The binder covers a largely helical surface of the S23 ribosomal protein from the FCB group, where acidic and basic side chains lie among polar groups and a tyrosine. It is an antibody Fv with a heavy chain (HC) and a light chain (LC).

Target sequence: MREYGFEKLSVWQNSRKLVKQVYCLTKQLPSEEKFGLSSQMQRAIVSVSSNIAEGASRAGNKDQSHFYQTAYASLMEVLCQLMLCFDLGFIKEEKYNNIREAIDKISYQINQLRNSALNKPSQPSQPSQPSQPSKPSQSK

Starting design: VH: QITLKESGPTLVKPTQTLTLTCTFSGFSLSSGFTDESWIRQPPGKALEWLASILWDDDKDYNPSLKSRLTVTKDTSKNQVVLTMTNMDPVDTATYYCARDDGFGFDYWGQGTLVTVSS VL: DIQMTQSPSSLSTSVGDRVTITCRASQDVYKFLAWYQQKPGKAPKLLIYDASKLESGVASRFSGSGSGTDFTFTISSLQPEDVATYFCQQNLLTPYTFGQGTKLEIK

The predicted pose of the binder on its target:
């Protein structure tokens, strides 16, 4: 009954719920999309949860930031595909809005994790660092 | 036009199991993308979220009460049912069902006061 | 769990006055905060979602602002029908949690 660190992350728990919701949605798409939008959305949303867990399991800040950035990119891919589902008339506005709000929650949380990993000082070789490094420019 | 109505006992003895039913009108549970939730309010106290059943049929429970709660959905009757075991006088509250459209609880039932006493 | 703390717990003011209620979350909830109005013996009514967006059919004198941990609810000009208790609620993470409420009265 050991609980790993990534299981305690609220963003990972939210992403699990979204995985189930996306799978539910894609089963409702036209059968012609089984190997199109359905397959692509399922791959992308699984990648979100997987990369959050991978990032949380890494020790190095750059490694963590990489996985969190990949999770964010996969989530944006899901958002794009959700918008395409709406544009093509496969889903109605209520369904789109509900899933869009869930994506907004998770995208914010992933960004918080990524920014935290990018802004952390390197720890293994700097025991005498009394102050935190300057934050990178927020404009980029 | 969308209405929710809680039904069930208003008086329950300690240790008994409470069963509450929420009936939805003007909205179909089988076709919506909304979650259905149970929320309680002890007299003069804050609202406490108890459980949700999501539009994909997944369930969430308040961790402090999870061992005592069961939520189910019957789309043929357009109903959601809450079961809460081992009732105690501290569970005396008004119990609400509510709809969550992803932004917040946009529709609420009128609430039902459940008193737990011997 | 994310604790929501409202201030003040009660407030008495005059018709036409500006009312301000604050809500603080124990951790960052970004914009995922709602405000409800509850009149005695009634269910809560959603007024504001996503911190600042007005629910359909809600009067424009109600507004919300804030992000992260500190949120403000405002009634620009208090009306007699606004006597109620007001609650904030975060919906970023389960368990969803509510503030203890602010009871608003007209003096």
């Amino acid at each position: 009954m050991r609980e790993y660190g990534f299981e305690k992350l609220s963003v990972w728990q939210n992403s699990r719920k979204l995985v189930k919701q996306v799978y539910c949605l894609t089963k409702q798409l036209p059968s012609e999309e089984k190997f199109g939008l359905s397959s692509q959305m399922q791959r992308a949303i699984v990648s979100v949860s997987s990369n959050i867990a991978e990032g949380a399991s890494r020790a190095g800040n750059k490694d963590q930031s990489h996985f969190y950035q990949t999770a964010y990119a996969s989530l944006m891919e899901v958002l794009c595909q959700l918008m395409l589902c709406f544009d093509l008339g496969f889903i109605k506005e209520e369904k789109y809005n509900n899933i869009r709000e869930a994506i907004d929650k998770i995208s914010y949380q992933i960004n918080q994790l990524r920014n935290s990993a990018l802004n952390k000082p390197s720890q293994p070789s700097q025991p005498s660092q009394p102050s935190q490094p300057s934050k990178p420019s927020q404009s980029k | 036009q969308i209405t929710l109505k809680e039904s069930g006992p208003t008086l329950v003895k300690p240790t008994q199991t409470l069963t509450l039913t929420c009936t939805f009108s003007g909205f179909s549970l089988s076709s919506g993308f909304t979650d259905e939730s149970w929320i309680r309010q002890p007299p003069g106290k804050a609202l406490e979220w108890l459980a949700s059943i999501l539009w994909d049929d997944d369930k969430d429970y308040n961790p402090s009460l999870k061992s005592r709660l069961t939520v189910t959905k019957d789309t043929s009757k357009n109903q959601v049912v809450l079961t809460m075991t081992n009732m105690d006088p501290v569970d005396t509250a008004t119990y609400y069902c509510a709809r969550d459209d992803g932004f917040g609880f946009d529709y609420w039932g009128q609430g039902t006061l459940v008193t737990v006493s011997s | 769990d994310i604790q929501m703390t409202q201030s003040p717990s009660s407030l008495s003011t005059s018709v036409g006055d500006r009312v301000t209620i604050t809500c603080r979350a124990s951790q960052d909830v970004y914009k995922f905060l709602a405000w409800y109005q509850q009149k005695p013996g009634k269910a809560p009514k959603l007024l504001i979602y996503d911190a600042s967006k007005l629910e359909s059919g809600v009067a424009s004198r109600f507004s919300g602002s804030g992000s992260g941990t500190d949120f403000t609810f405002t009634i620009s000009s208090l009306q007699p029908e606004d006597v109620a208790t007001y609650f904030c609620q975060q919906n970023l993470l389960t368990p969803y949690t509510f503030g203890q409420g602010t009871k608003l009265e007209i003096k």

Numbering is sequential along each chain, and residues without an HC or LC label belong to the target. All structures are predicted, and the binding outcomes are computed from them rather than measured.

## Step 1

HC L54 (CDR-H2) has no stable contact, HC G102 (CDR-H3) grazes E101 and K105, and LC L93 (CDR-L3) rests on S10. What does HC L54->D / HC G102->S / LC L93->G do to the starting design?

Result: Predicted binding is greatly improved, making this the current lead. The serine packs against E101 and forms a backbone hydrogen bond with K105, while the glycine releases S10. The aspartate approaches K17 and K20, whose charges may suit it, although HC D60 loses its K17 salt bridge. No single substitution can be credited.

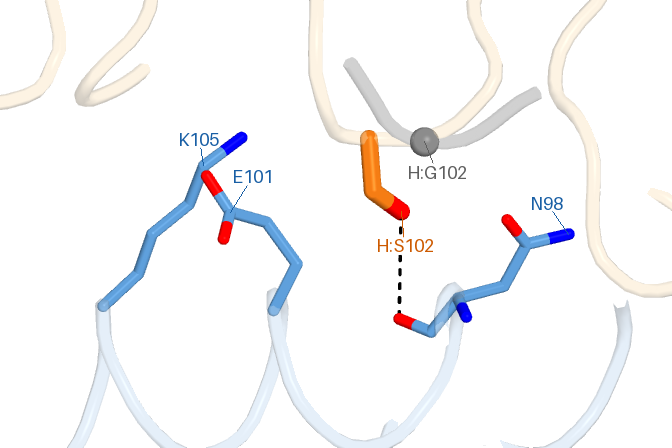
HC G102->S near N98, E101 and K105, with the old residue gray, the new orange and the target's blue. In every panel, a dashed line is a polar contact in that particular model; the discussion ignores those that don't recur across predictions.

## Step 2

LC G93 makes no lasting contact. How does LC G93->D fare?

Result: The modelled interaction gets stronger, and the substitution is kept. Aspartate hydrogen-bonds to S10, N14 and Q109, probably supplying acceptors that glycine cannot offer this polar patch.

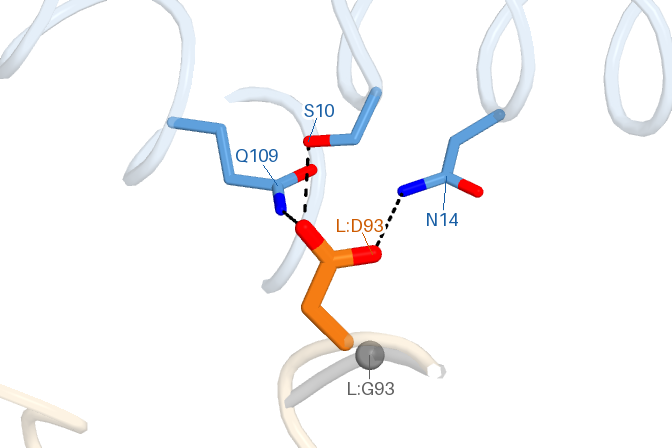
LC G93->D beside S10, N14 and Q109, with the old binder overlaid on the new pose.

## Step 3

HC F33 (CDR-H1) lies against K95 and I99. What follows from HC F33->W?

Result: Predicted binding is essentially unchanged, so the current lead stays. The larger ring also reaches C24, L25 and N98, but the binder shifts and HC D54 loses a salt bridge with K20. Gains and losses may cancel.

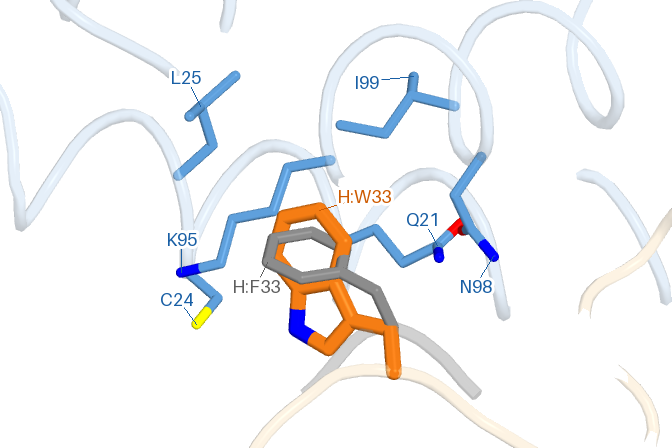
HC F33->W among C24, L25, K95, N98 and I99.

## Step 4

HC D54 pairs with K20, while in CDR-L2, LC K53 brushes S134 and LC E55 pairs with K135. What does HC D54->W / LC K53->V / LC E55->W do?

Result: It is predicted to impair binding and is dropped. HC W54 leans on K17, and neither new LC residue holds a contact. Losing the salt bridges to lysines is the likely cost.

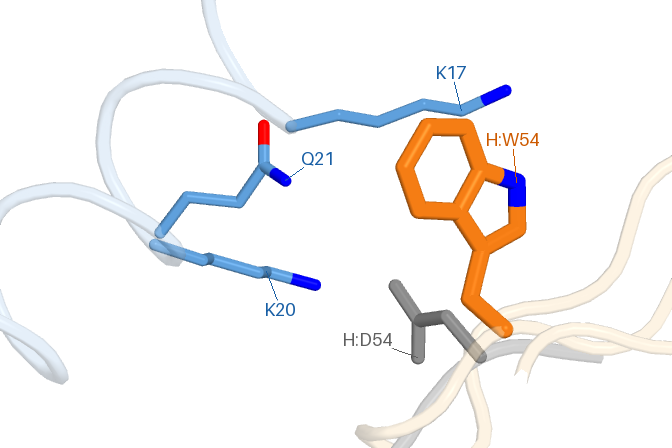
HC D54->W near K17, K20 and Q21.

## Step 5

HC D58 (CDR-H2) pairs with K20, LC N91 (CDR-L3) has a backbone hydrogen bond with K105, and LC D93 bonds to its polar patch. How does HC D58->E / LC N91->D / LC D93->P compare?

Result: The modelled interaction gets much weaker, and the current lead stands. LC D91 adds a salt bridge to K105, but HC E58 merely rests against K20 and proline only skims S10. The lost salt bridge and hydrogen bonds probably outweigh the gain.

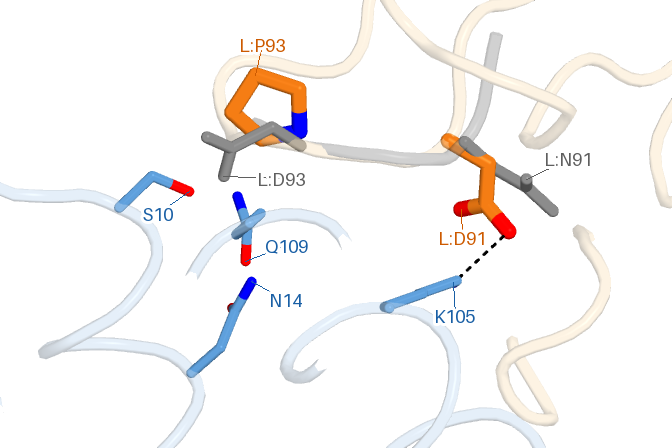
LC N91->D / LC D93->P with S10, N14, K105 and Q109.

## Step 6

HC Y107 (CDR-H3) lacks a stable contact. In CDR-L1, LC Y30 meets Y108 and LC F32 covers E101, D104 and K105. What happens with HC Y107->D / LC Y30->M / LC F32->Y?

Result: Predicted binding is sharply reduced, and the set is discarded. The binder cannot be placed reliably, so disrupted aromatic packing is only a possible cause.

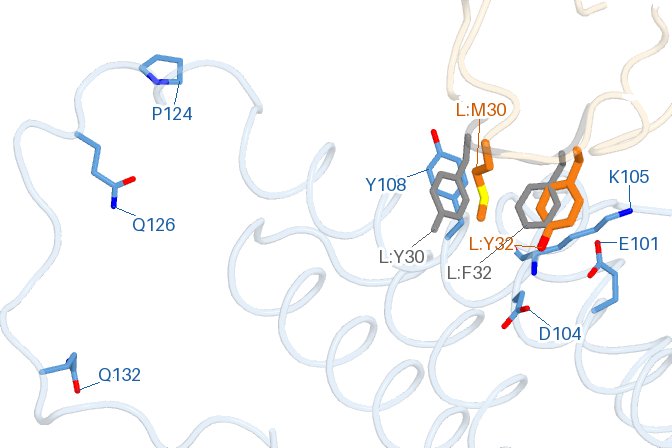
LC Y30->M / LC F32->Y with E101, D104, K105 and Y108.

## Step 7

HC W55 (CDR-H2) touches K20 and Q21, HC S102 engages E101 and K105, and LC L92 (CDR-L3) meets K105 and Q109. What is the effect of HC W55->D / HC S102->G / LC L92->F?

Result: Predicted binding is improved, and this becomes the current lead. Phenylalanine spans K105, Y108, Q109 and Q112, and LC D28 settles against Y108. Both HC positions give up contacts, and HC D54 and HC D56 lose salt bridges with K20. The broader ring plausibly compensates, though it is not tested alone.

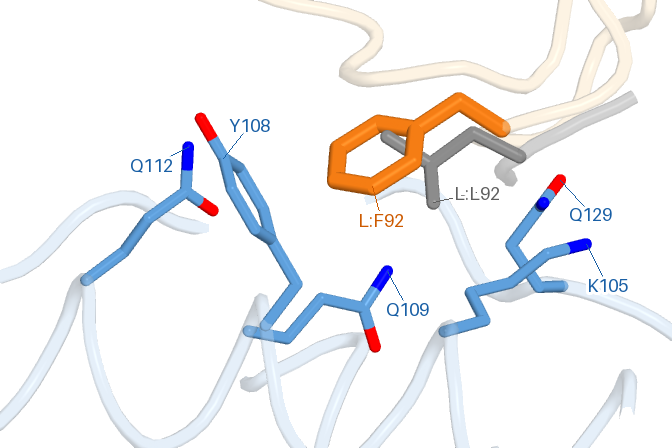
LC L92->F beside K105, Y108, Q109 and Q112.

## Step 8

HC F33 now rests on E94 and K95, HC D100 (CDR-H3) has no regular target partner, and LC Y30 meets Y108. How does HC F33->Y / HC D100->R / LC Y30->I fare?

Result: It is predicted to impair binding severely and is not kept. The pose is too uncertain for contacts to explain why.

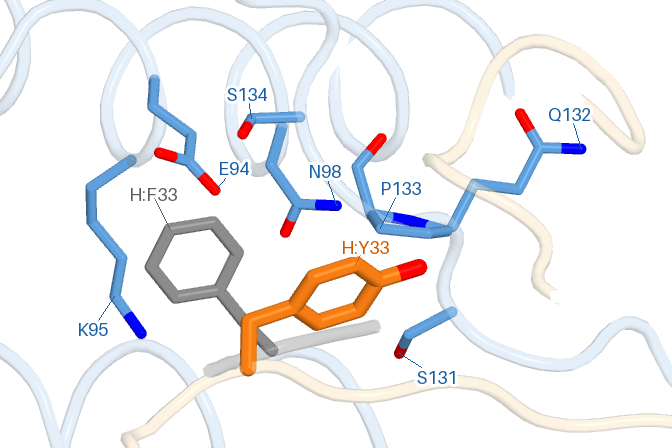
HC F33->Y, overlaid on the earlier pose, near E94, K95 and N98.

## Step 9

HC F103 (CDR-H3) sits against N97, E101 and K135. What does the larger ring of HC F103->W do?

Result: The modelled interaction gets much weaker, so phenylalanine stays. Tryptophan adds contact with N98 and a hydrogen bond to E101, but leaves K135 as the binder shifts. Its bulk may disturb the fit.

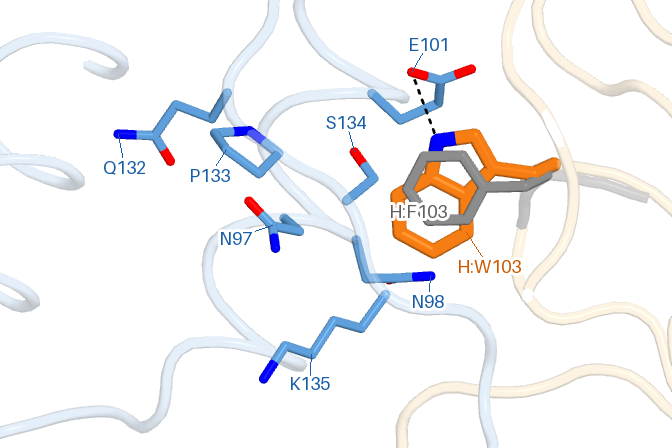
HC F103->W among N97, N98, E101 and K135.

## Step 10

At the same site, what does the smaller, more polar ring of HC F103->H do?

Result: Predicted binding is reduced, and phenylalanine again stays. Histidine retains only E101. Both replacements lose K135, suggesting that phenylalanine has the size and nonpolar face to span helix and loop.

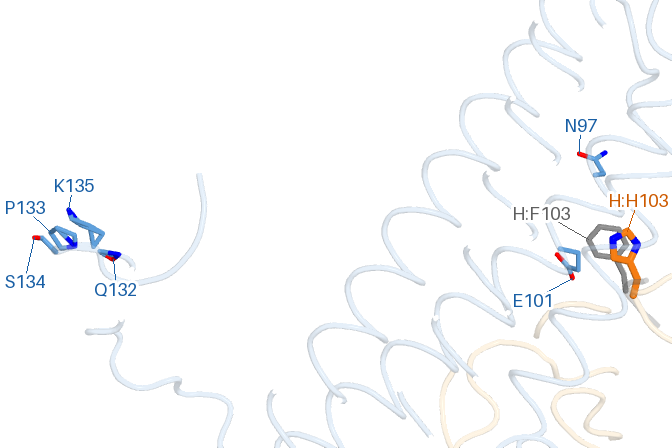
HC F103->H near N97, E101 and K135.

## Step 11

HC T34 (CDR-H1) has no lasting contact, HC G102 grazes N98 and E101, and LC F92 reaches from K105 to Q112. What follows from HC T34->G / HC G102->K / LC F92->L?

Result: The modelled interaction gets weaker, leaving the current lead in place. Lysine engages N98, E101, A102 and K105, but leucine gives up Y108 and Q112. LC D28 also loses its Y108 packing, and LC K31 its E101 salt bridge. This fits a preference for LC F92 without isolating it.

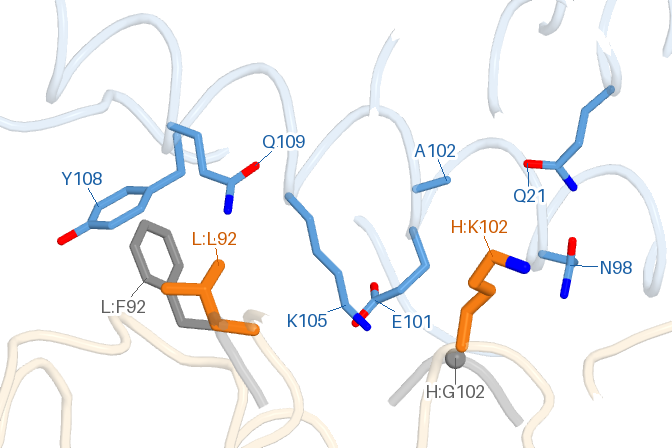
HC G102->K / LC F92->L with N98, E101, K105, Y108 and Q109.

## Step 12

HC D101 (CDR-H3) forms a salt bridge with K135, while HC D100 and LC Y96 (CDR-L3) lack stable contacts. How does HC D100->S / HC D101->Y / LC Y96->W compare?

Result: Predicted binding is about the same, and the set is not adopted. Tyrosine lies against E94 and N98, with a backbone hydrogen bond to the latter, and tryptophan brushes K105. These contacts may offset the lost salt bridge.

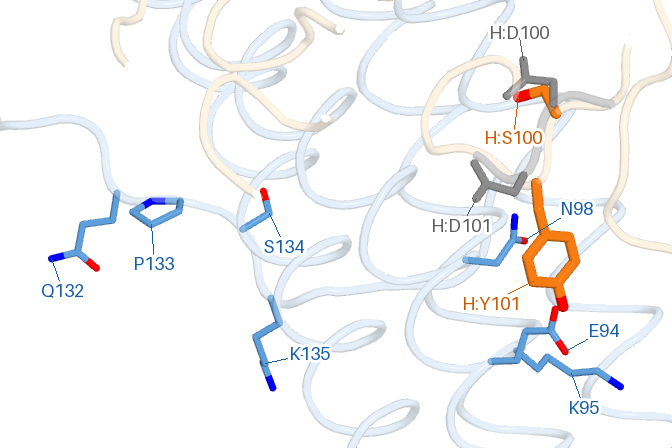
HC D100->S / HC D101->Y near E94, N98 and K135.

## Step 13

HC D101 and framework residue LC Y49 both contact K135, and LC F32 covers E101, D104 and K105. What does HC D101->Q / LC F32->Q / LC Y49->L do?

Result: Predicted binding is greatly reduced, and the variant is dropped. HC Q101 hydrogen-bonds to E94 and N98, and LC Q32 to E101. Both K135 contacts vanish, as does the salt bridge from LC K31 to E101. The new bonds apparently cannot replace the lost packing and charge pairing.

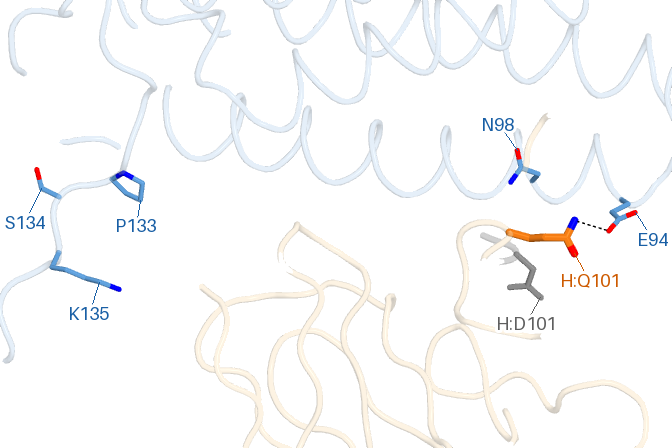
HC D101->Q beside E94, N98 and K135.

## Step 14

LC Y30 meets Y108, LC K31 (CDR-L1) pairs with E101 and D104, and LC Y49 touches K135. What happens with LC Y30->V / LC K31->D / LC Y49->E?

Result: The set is predicted to impair binding and is left behind. The binder adopts a different pose, with valine on Q112 and S116, aspartate hydrogen-bonded to Y108 and Q112, and glutamate grazing K105. Charge reversal may push CDR-L1 away from the acidic patch.

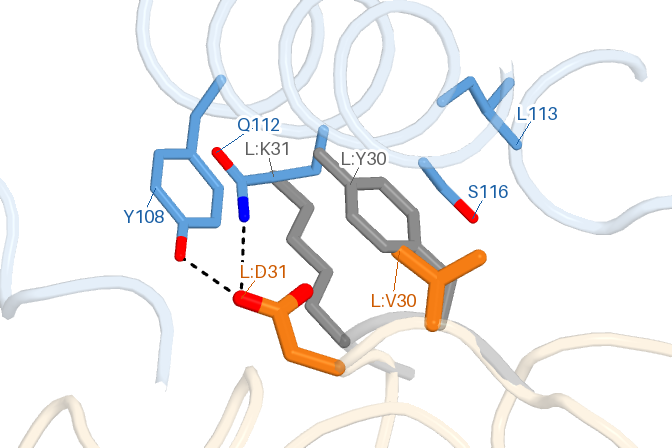
LC Y30->V / LC K31->D near Y108, Q112 and S116, with the old binder overlaid on the new pose.

## Step 15

LC D28 packs against Y108 and hydrogen-bonds to it, while HC F27 (CDR-H1) and LC T94 (CDR-L3) have no consistent contacts. How does HC F27->Y / LC D28->L / LC T94->L fare?

Result: The modelled interaction gets far weaker, so the current lead holds. Leucine's side chain cannot hydrogen-bond, but without a dependable pose that explanation is tentative.

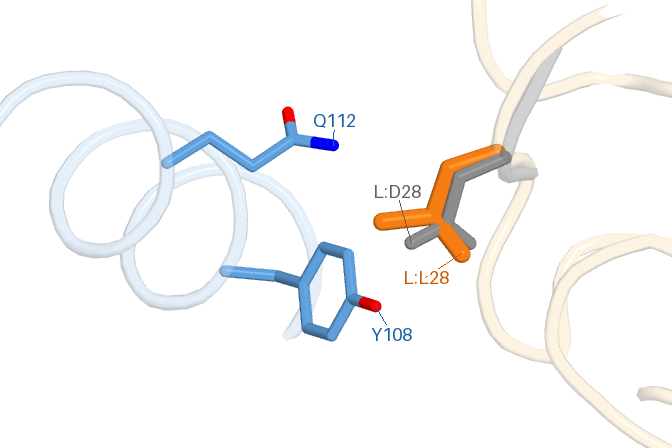
LC D28->L, overlaid on the earlier pose, beside Y108 and Q112.

## Step 16

HC F33 touches E94 and K95, LC D28 holds Y108, and LC F32 covers E101, D104 and K105. What is the effect of HC F33->N / LC D28->W / LC F32->Q?

Result: Predicted binding is strongly reduced, and the set is rejected. Removing both phenylalanines may cost packing, but no trustworthy pose confirms this.

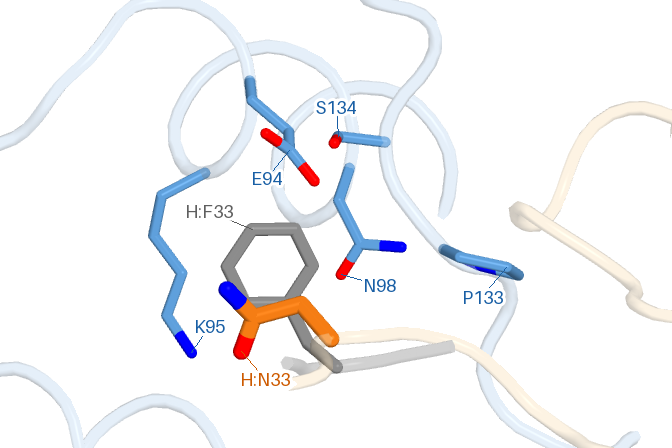
HC F33->N, overlaid on the earlier pose, near E94, K95 and N98.

## What the target favors

The best design comes from step 7. It carries HC L54->D / HC W55->D / LC L92->F / LC L93->D, and its predicted binding is greatly improved over the start.

Final design: VH: QITLKESGPTLVKPTQTLTLTCTFSGFSLSSGFTDESWIRQPPGKALEWLASIDDDDDKDYNPSLKSRLTVTKDTSKNQVVLTMTNMDPVDTATYYCARDDGFGFDYWGQGTLVTVSS VL: DIQMTQSPSSLSTSVGDRVTITCRASQDVYKFLAWYQQKPGKAPKLLIYDASKLESGVASRFSGSGSGTDFTFTISSLQPEDVATYFCQQNFDTPYTFGQGTKLEIK

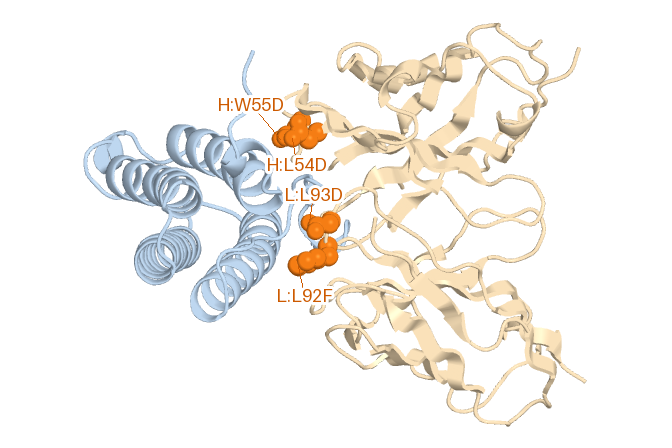
The final complex, with the target pale blue, the binder pale orange and side chains that differ from the start as orange spheres.

The predictions favor aromatic packing along the helix from E94 to Q112, bordered by polar and charged partners. Single substitutions give the clearest preferences: phenylalanine at HC 103, against N97, E101 and K135, and aspartate at LC 93, bonded to S10, N14 and Q109. HC 33 accepts phenylalanine or tryptophan.

Grouped substitutions suggest keeping the rings of LC Y30, LC F32, LC Y49 and LC F92, and the hydrogen bond from LC D28 to Y108. They also favor complementary charges, with LC K31 facing E101 and D104, HC D58 facing K20, and LC E55 facing K135.

The predictions argue against tryptophan or histidine at HC 103 and, less certainly, proline at LC 93 or an acid at LC 31. An extra hydrogen bond or salt bridge is not expected to help reliably when it displaces existing contacts.